Side chains at the interface of a TabA minibinder

The target is TabA, a toxin-antitoxin biofilm protein from Enterobacterales: MPVLIGDKHQDGQLEIDGIVYKTFTADTVTAENRRPETHKKFIDVQYVITGNEWIEFAVRGGSVPQEVNPLQDNYFYQRESLSLNDMLLRAGDYVIFFPWDIHAPLCHKQDPQRVRKMVVKVPLETL

The starting design is a minibinder of 65 residues: MRIKLTEKQIDKLADLLLKGRDRMMKEFGPEPSDDPRATPIAGGIKIVPGAPKEVVLEAIREYNR

Predicted complex (target, then binder):
């Protein structure tokens, strides 16, 4: 098991054998204020540590990104052009987004939530 | 575009996911769920913390088909 940066109460980032582990705390926004995204080169694993978040998601299909950042491996979409589903993740839940799976994390429906999460980015070549 | 993983890659991914889950639960203390599901969704896989490895493996295989 790779070691998280710092102790269990401290946010941080590390990379082991090309796999990036990032623990952070963020406040949610309403879904209208979140840009849906995909990644081409890695599997994006997201664990909820504390709090809860809504995530909008979809199969990419024929959708075309509005903004392309190939060096950062980020592709952003116009939310209004997509047919998105949503799901609630609670503490302990996790989700896997494979390359080209559209996701817009860190959303809320009513009140902002403070979410602590660990994101693990697994490049395909490391498997 | 759907990715295609070999059975060895799927096993390696499942191990990686479960180690991350176990570390998170041990270090940060979220309460375990009695729900043993790993659910393919339209564009990914949602997993509850109680899902055992064989359930996670089958969800990845189903997604990979």
């Amino acid at each position: 098991m790779p070691v998280l940066i710092g102790d269990k109460h401290q946010d941080g980032q590390l990379e082991i054998d090309g796999i990036v582990y990032k623990t952070f705390t963020a406040d949610t926004v309403t879904a209208e204020n979140r840009r849906p995204e995909t990644h081409k080169k890695f599997i994006d694993v997201q664990y909820v540590i504390t709090g809860n978040e809504w995530i909008e998601f979809a199969v990419r299909g024929g959708s075309v990104p509005q903004e392309v950042n190939p060096l950062q491996d980020n592709y952003f979409y116009q939310r209004e052009s997509l047919s998105l589903n949503d799901m609630l993740l609670r503490a302990g839940d996790y989700v896997i987004f494979f390359p080209w799976d559209i996701h817009a994390p860190l959303c809320h429906k009513q009140d902002p939530q403070r979410v602590r999460k660990m994101v693990v980015k697994v490049p395909l070549e490391t498997l | 575009m759907r990715i295609k993983l070999t059975e060895k890659q799927i096993d390696k991914l499942a191990d990686l996911l479960l180690k991350g889950r176990d570390r998170m639960m041990k270090e940060f203390g979220p309460e375990p769920s009695d729900d043993p599901r790993a659910t393919p969704i339209a564009g990914g896989i949602k997993i509850v913390p109680g899902a055992p490895k064989e359930v996670v493996l089958e969800a990845i295989r189903e997604y990979n088909r």

The site is a largely hydrophobic surface built mostly from strands. The binder's first helix lies across target residues I43, V45, Y47 and I49. Its second strand pairs with the target backbone at Y94 and I96, the preceding loop reaches target F57 and M87, and its second helix meets target F98 and D101.

All structures and binding effects here are computed, and experiments might tell a different story. Each variant is made from, and compared with, the best design so far, called the template.

The first variant carries R21→Q in the binder's first helix and is predicted to bind about as well as the start, which remains the template. Arginine rests against target Y94, and glutamine keeps that contact while adding a hydrogen bond. The new bond may only repay the cost of taking its partners away from water.

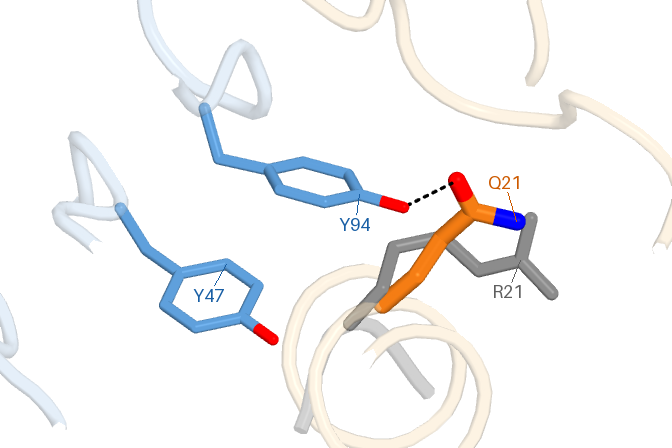
R21→Q beside target Y47 and Y94, with the old side chain in gray, the new one in orange and target residues in blue. Each close-up shows one of several predicted models, with close polar atoms joined by dashes; the text counts only contacts that most of the models share.

Pairing L17→V in the first helix with A42→S in the loop gives tighter predicted binding, and both enter the template. Valine retains leucine's contacts with target V45 and I96 and its backbone hydrogen bond to Y47, and also touches Y94. Serine makes a backbone hydrogen bond with target V59, which alanine only grazed. Either a better hydrophobic fit or a better anchored loop could be responsible.

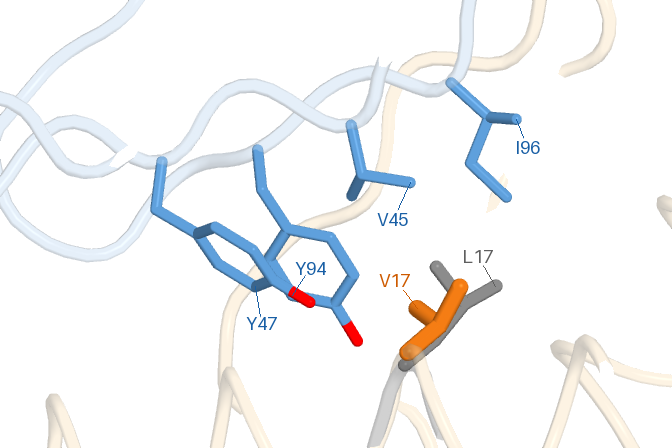
L17→V among target V45, Y47, Y94 and I96.

G20→I, also in the first helix, leaves predicted binding about the same and is not kept. Glycine hardly reaches the target, whereas isoleucine meets target Y21, Y47 and V120. Elsewhere, binder I45 loses its packing against target I96, so filling this space may come with offsetting costs.

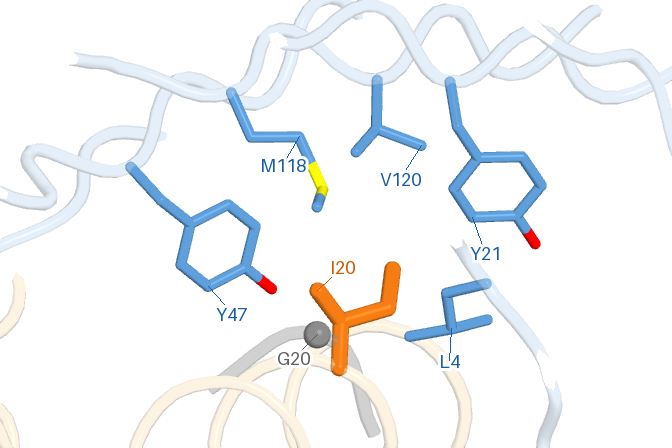
G20→I with target L4, Y21, Y47, M118 and V120.

With I60→V in the second helix, the design is predicted to bind more weakly, so isoleucine stays. In the template it presses on target I96, which valine, one carbon smaller, scarcely reaches. The backbone bond between binder S42 and target V59 also disappears. The extra carbon seems to help close the hydrophobic interface.

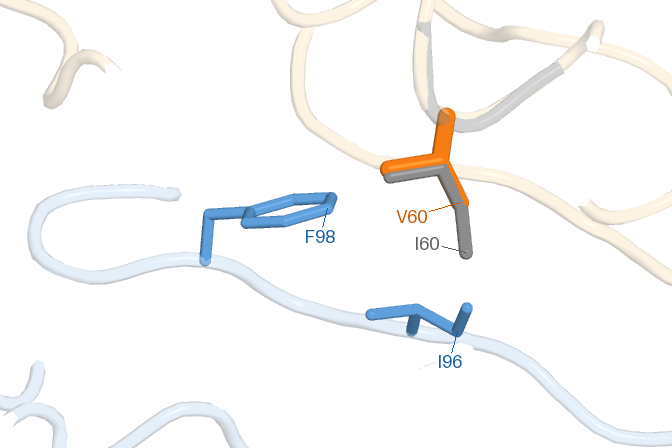
I60→V near target I96 and F98.

The replacement M24→S in the first helix makes no clear difference to predicted binding, and the template is unchanged. Methionine spans target Y47, I49 and G92, while the small, polar serine touches only Y47. Binder R21 now leans on that tyrosine too, which may compensate.

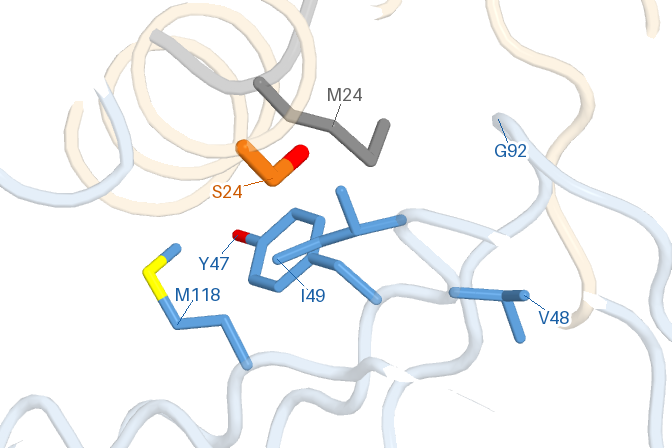
M24→S with target Y47, V48, I49, G92 and M118.

In the second strand, I45→L weakens predicted binding and is dropped. Both residues make a backbone hydrogen bond with target I96 and lie against I96 and F98, so the contacts do not explain the loss. One possibility is that isoleucine, which branches next to the backbone and generally favors strands, supports the pairing better.

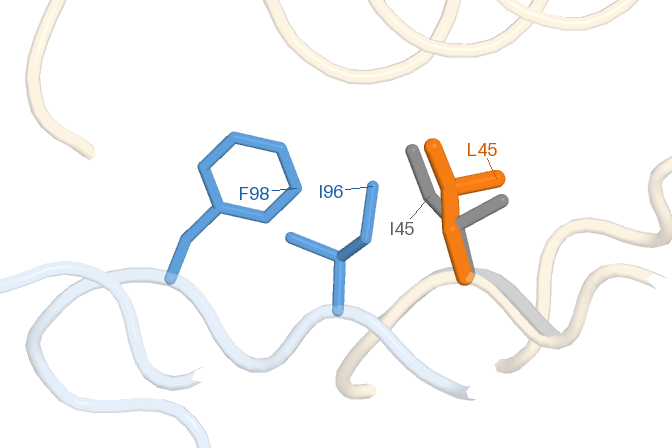
I45→L against target I96 and F98.

A variant combining F28→Y in the first helix with S33→N in the following loop is predicted to bind much like the template, and neither replacement is retained. Phenylalanine contacts target K8 and I49, but tyrosine only brushes I49. Binder position 33 has no lasting target contact in either form. The phenylalanine's contacts appear to contribute little.

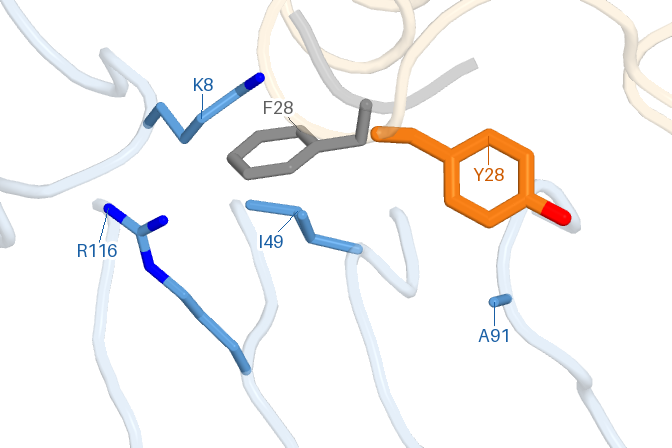
F28→Y near target K8, I49, A91 and R116.

Making F28→R together with Y63→M in the second helix also leaves predicted affinity level, so the template stands. Arginine keeps the contact with target I49 and trades K8 for A91 and G92. Methionine gives up tyrosine's hydrogen bond to target D101 and lies along I96, F97 and F98. Other contacts shift as well, including the loss of binder S42's backbone bond to target V59, and the gains and losses may cancel.

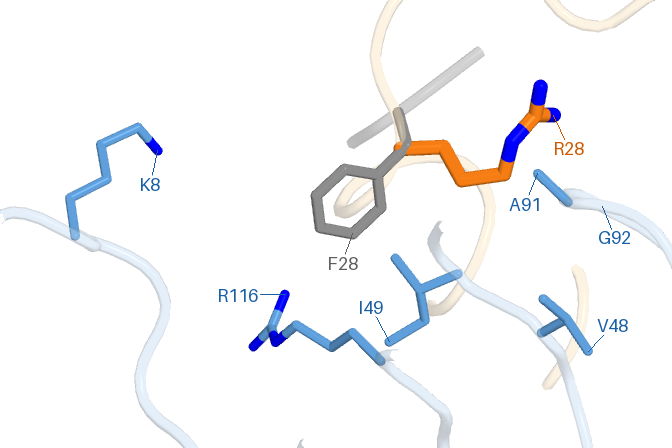
F28→R with target K8, V48, I49, A91, G92 and R116.

When R21→Q is combined with I41→L in the loop, the design is predicted to bind more tightly and becomes the template. Glutamine again adds a hydrogen bond to target Y94, and leucine sits on target F57 and M87 just as isoleucine did. Binder G44 gains a backbone hydrogen bond to target D101, and binder P49 meets target D93. Since R21→Q alone was neutral in the starting design, the benefit may depend on leucine or on the combination of residues now present.

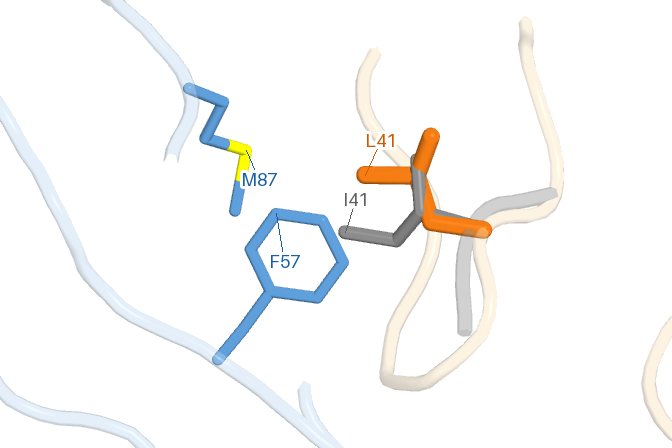
I41→L beside target F57 and M87.

L13→Y in the first helix is predicted to bind far more weakly and is discarded. Leucine fits among target I43, F98 and L127. Tyrosine loses F98 and reaches target V45, I96 and V122, while binder V17 loses its contact with target V45. The larger ring probably crowds its neighbors and brings a hydroxyl into greasy surroundings, so touching more residues need not mean fitting better.

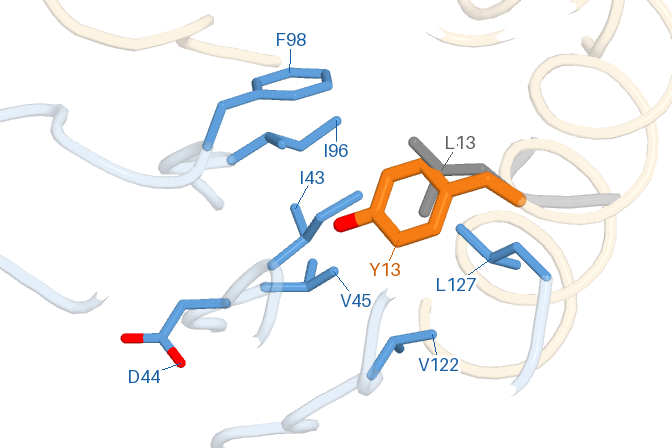
L13→Y among target I43, D44, V45, I96, F98, V122 and L127.

Predicted binding holds steady with M24→F in the first helix plus I47→V in the second strand, and neither is carried forward. Where methionine touches only target Y47 in this template, phenylalanine also covers V48, I49 and G92. Valine keeps the backbone bond and packing with target Y94 but loses I96, as does binder I60. This pair alone cannot distinguish two neutral replacements from opposing effects.

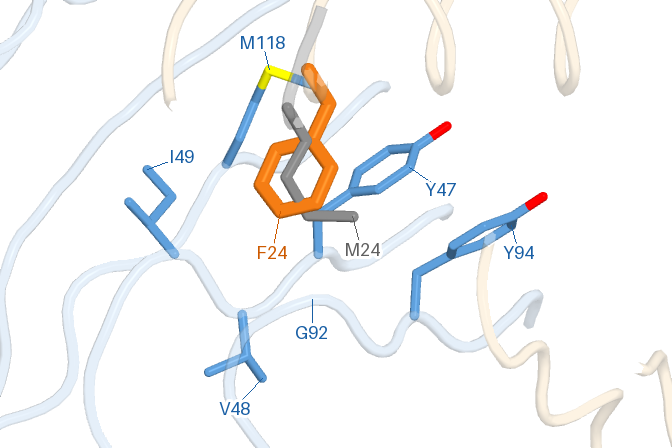
M24→F with target Y47, V48, I49, G92, Y94 and M118.

On its own, I47→V is expected to bind about as tightly as the template, which keeps isoleucine. The smaller side chain again lets go of target I96 while preserving the pairing and packing with Y94. That suggests this particular I96 contact is dispensable, and that phenylalanine at binder position 24 added little in the previous variant.

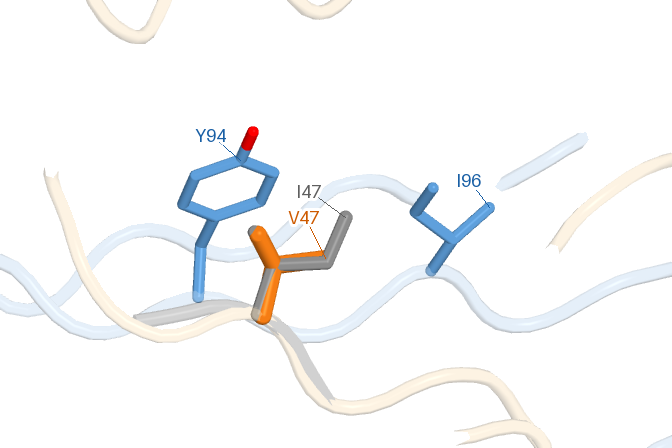
I47→V beside target Y94 and I96.

The loop replacement G43→A strengthens predicted binding and joins the template. Glycine only skims the surface, while alanine settles against target F57 and D101, and neighboring binder S42 gains a hydrogen bond to the backbone of target A58. The methyl group plausibly fills a small gap, and it may also limit the loop's flexibility.

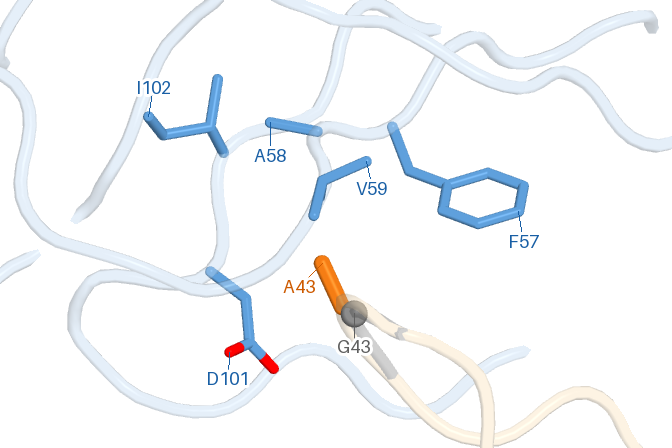
G43→A with target F57, A58, V59, D101 and I102.

Near the binder's N-terminus, I3→M has no appreciable effect on predicted affinity and is left out. Both side chains rest on target P99 and L124, a patch that seems to accept either a branched or a flexible hydrophobic partner.

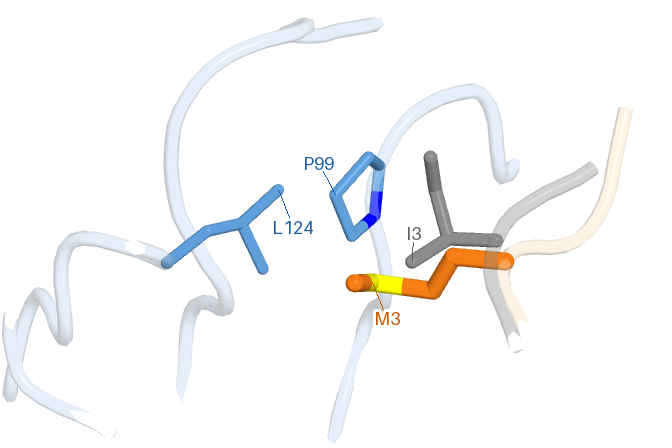
I3→M beside target P99 and L124.

With P30→V, in the loop just after the first helix, the design is predicted to bind more tightly, and valine is kept. Proline contacts target A91 and G92, and valine only G92, so the contacts offer no clear reason. Releasing proline's backbone constraint might let the loop sit more comfortably.

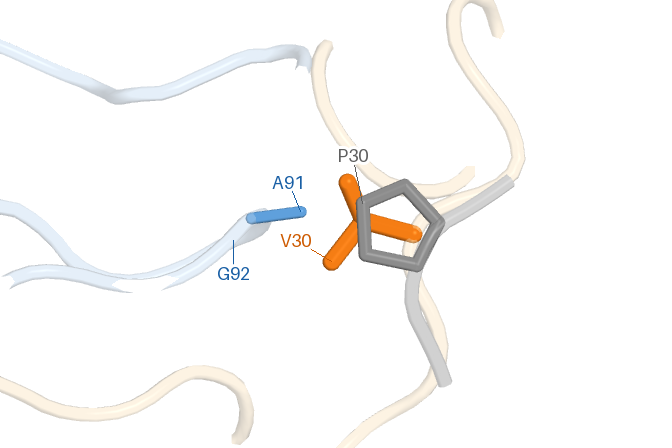
P30→V near target A91 and G92.

V48→H in the second strand is neutral for predicted binding, leaving the template as it is. Valine and histidine both make only glancing contact with target D93 and Y94, which probably explains why such different side chains are tolerated.

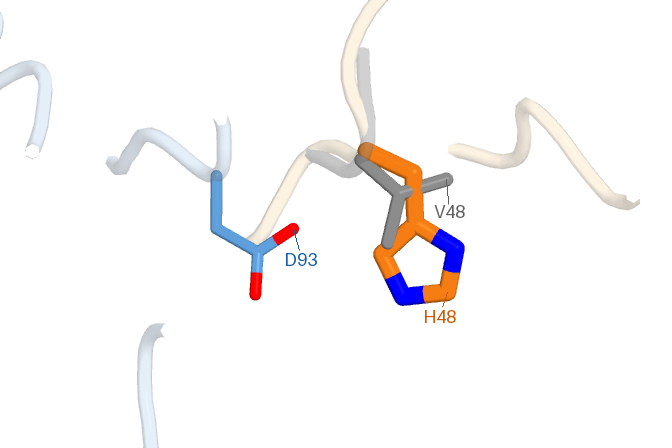
V48→H near target D93.

Combining L41→I in the loop with V48→G gives about the same predicted affinity, and the pair is not adopted. Isoleucine keeps leucine's contacts with target F57 and M87. Glycine, like valine, stays at the fringe of the site, though binder P49 loses touch with target D93. Restoring isoleucine at no evident cost here is a reason not to credit leucine alone for the earlier gain.

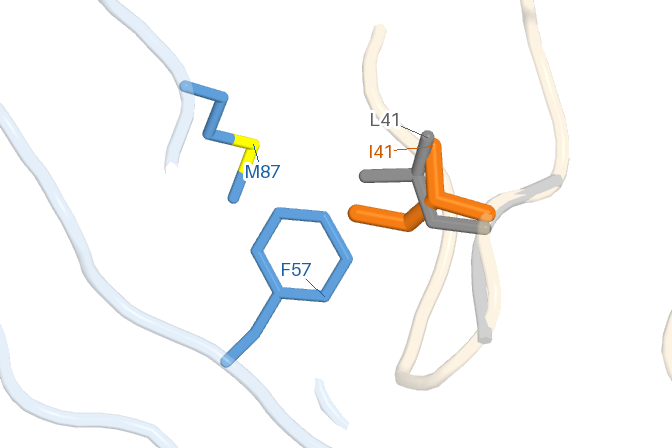
L41→I against target F57 and M87.

The best design of the series carries L17→V, R21→Q, P30→V, I41→L, A42→S and G43→A. It is predicted to bind far more tightly than the start, and its interface is modelled with confidence.

Its sequence is: MRIKLTEKQIDKLADLVLKGQDRMMKEFGVEPSDDPRATPLSAGIKIVPGAPKEVVLEAIREYNR

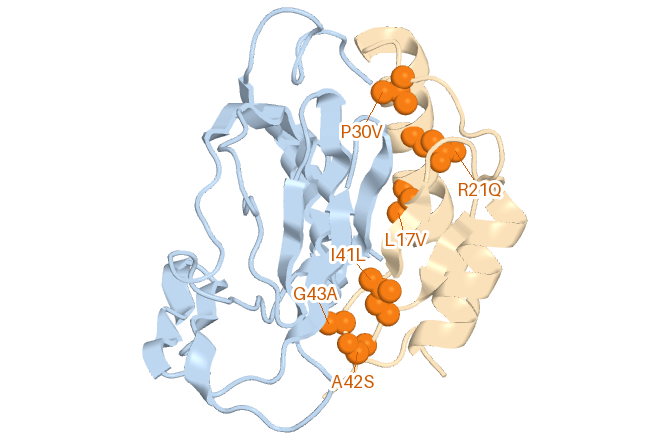
The whole final complex, with the target in pale blue, the binder in pale orange and side chains that differ from the start as orange spheres.

Against TabA, the predictions favor closely fitted aliphatic side chains over target I43, V45, I96 and F98. On the binder, that means leucine at 13 and isoleucine at 45 and 60, with the backbones of positions 45 and 47 paired to the target strand. Position 47 accepts isoleucine or valine. In the binder's loop, the predictions favor alanine over glycine at 43 and valine over proline at 30, with a branched hydrophobic residue at 41 facing target F57 and M87. Binder V17 with S42, and Q21 with L41, are supported only as pairs.

The replacements to avoid, by these predictions, are tyrosine at binder position 13 above all, followed by leucine at 45 and valine at 60. Binder positions 3, 20, 24, 28 and 48 tolerate the alternatives tried, and added bulk there brings no clear computed benefit.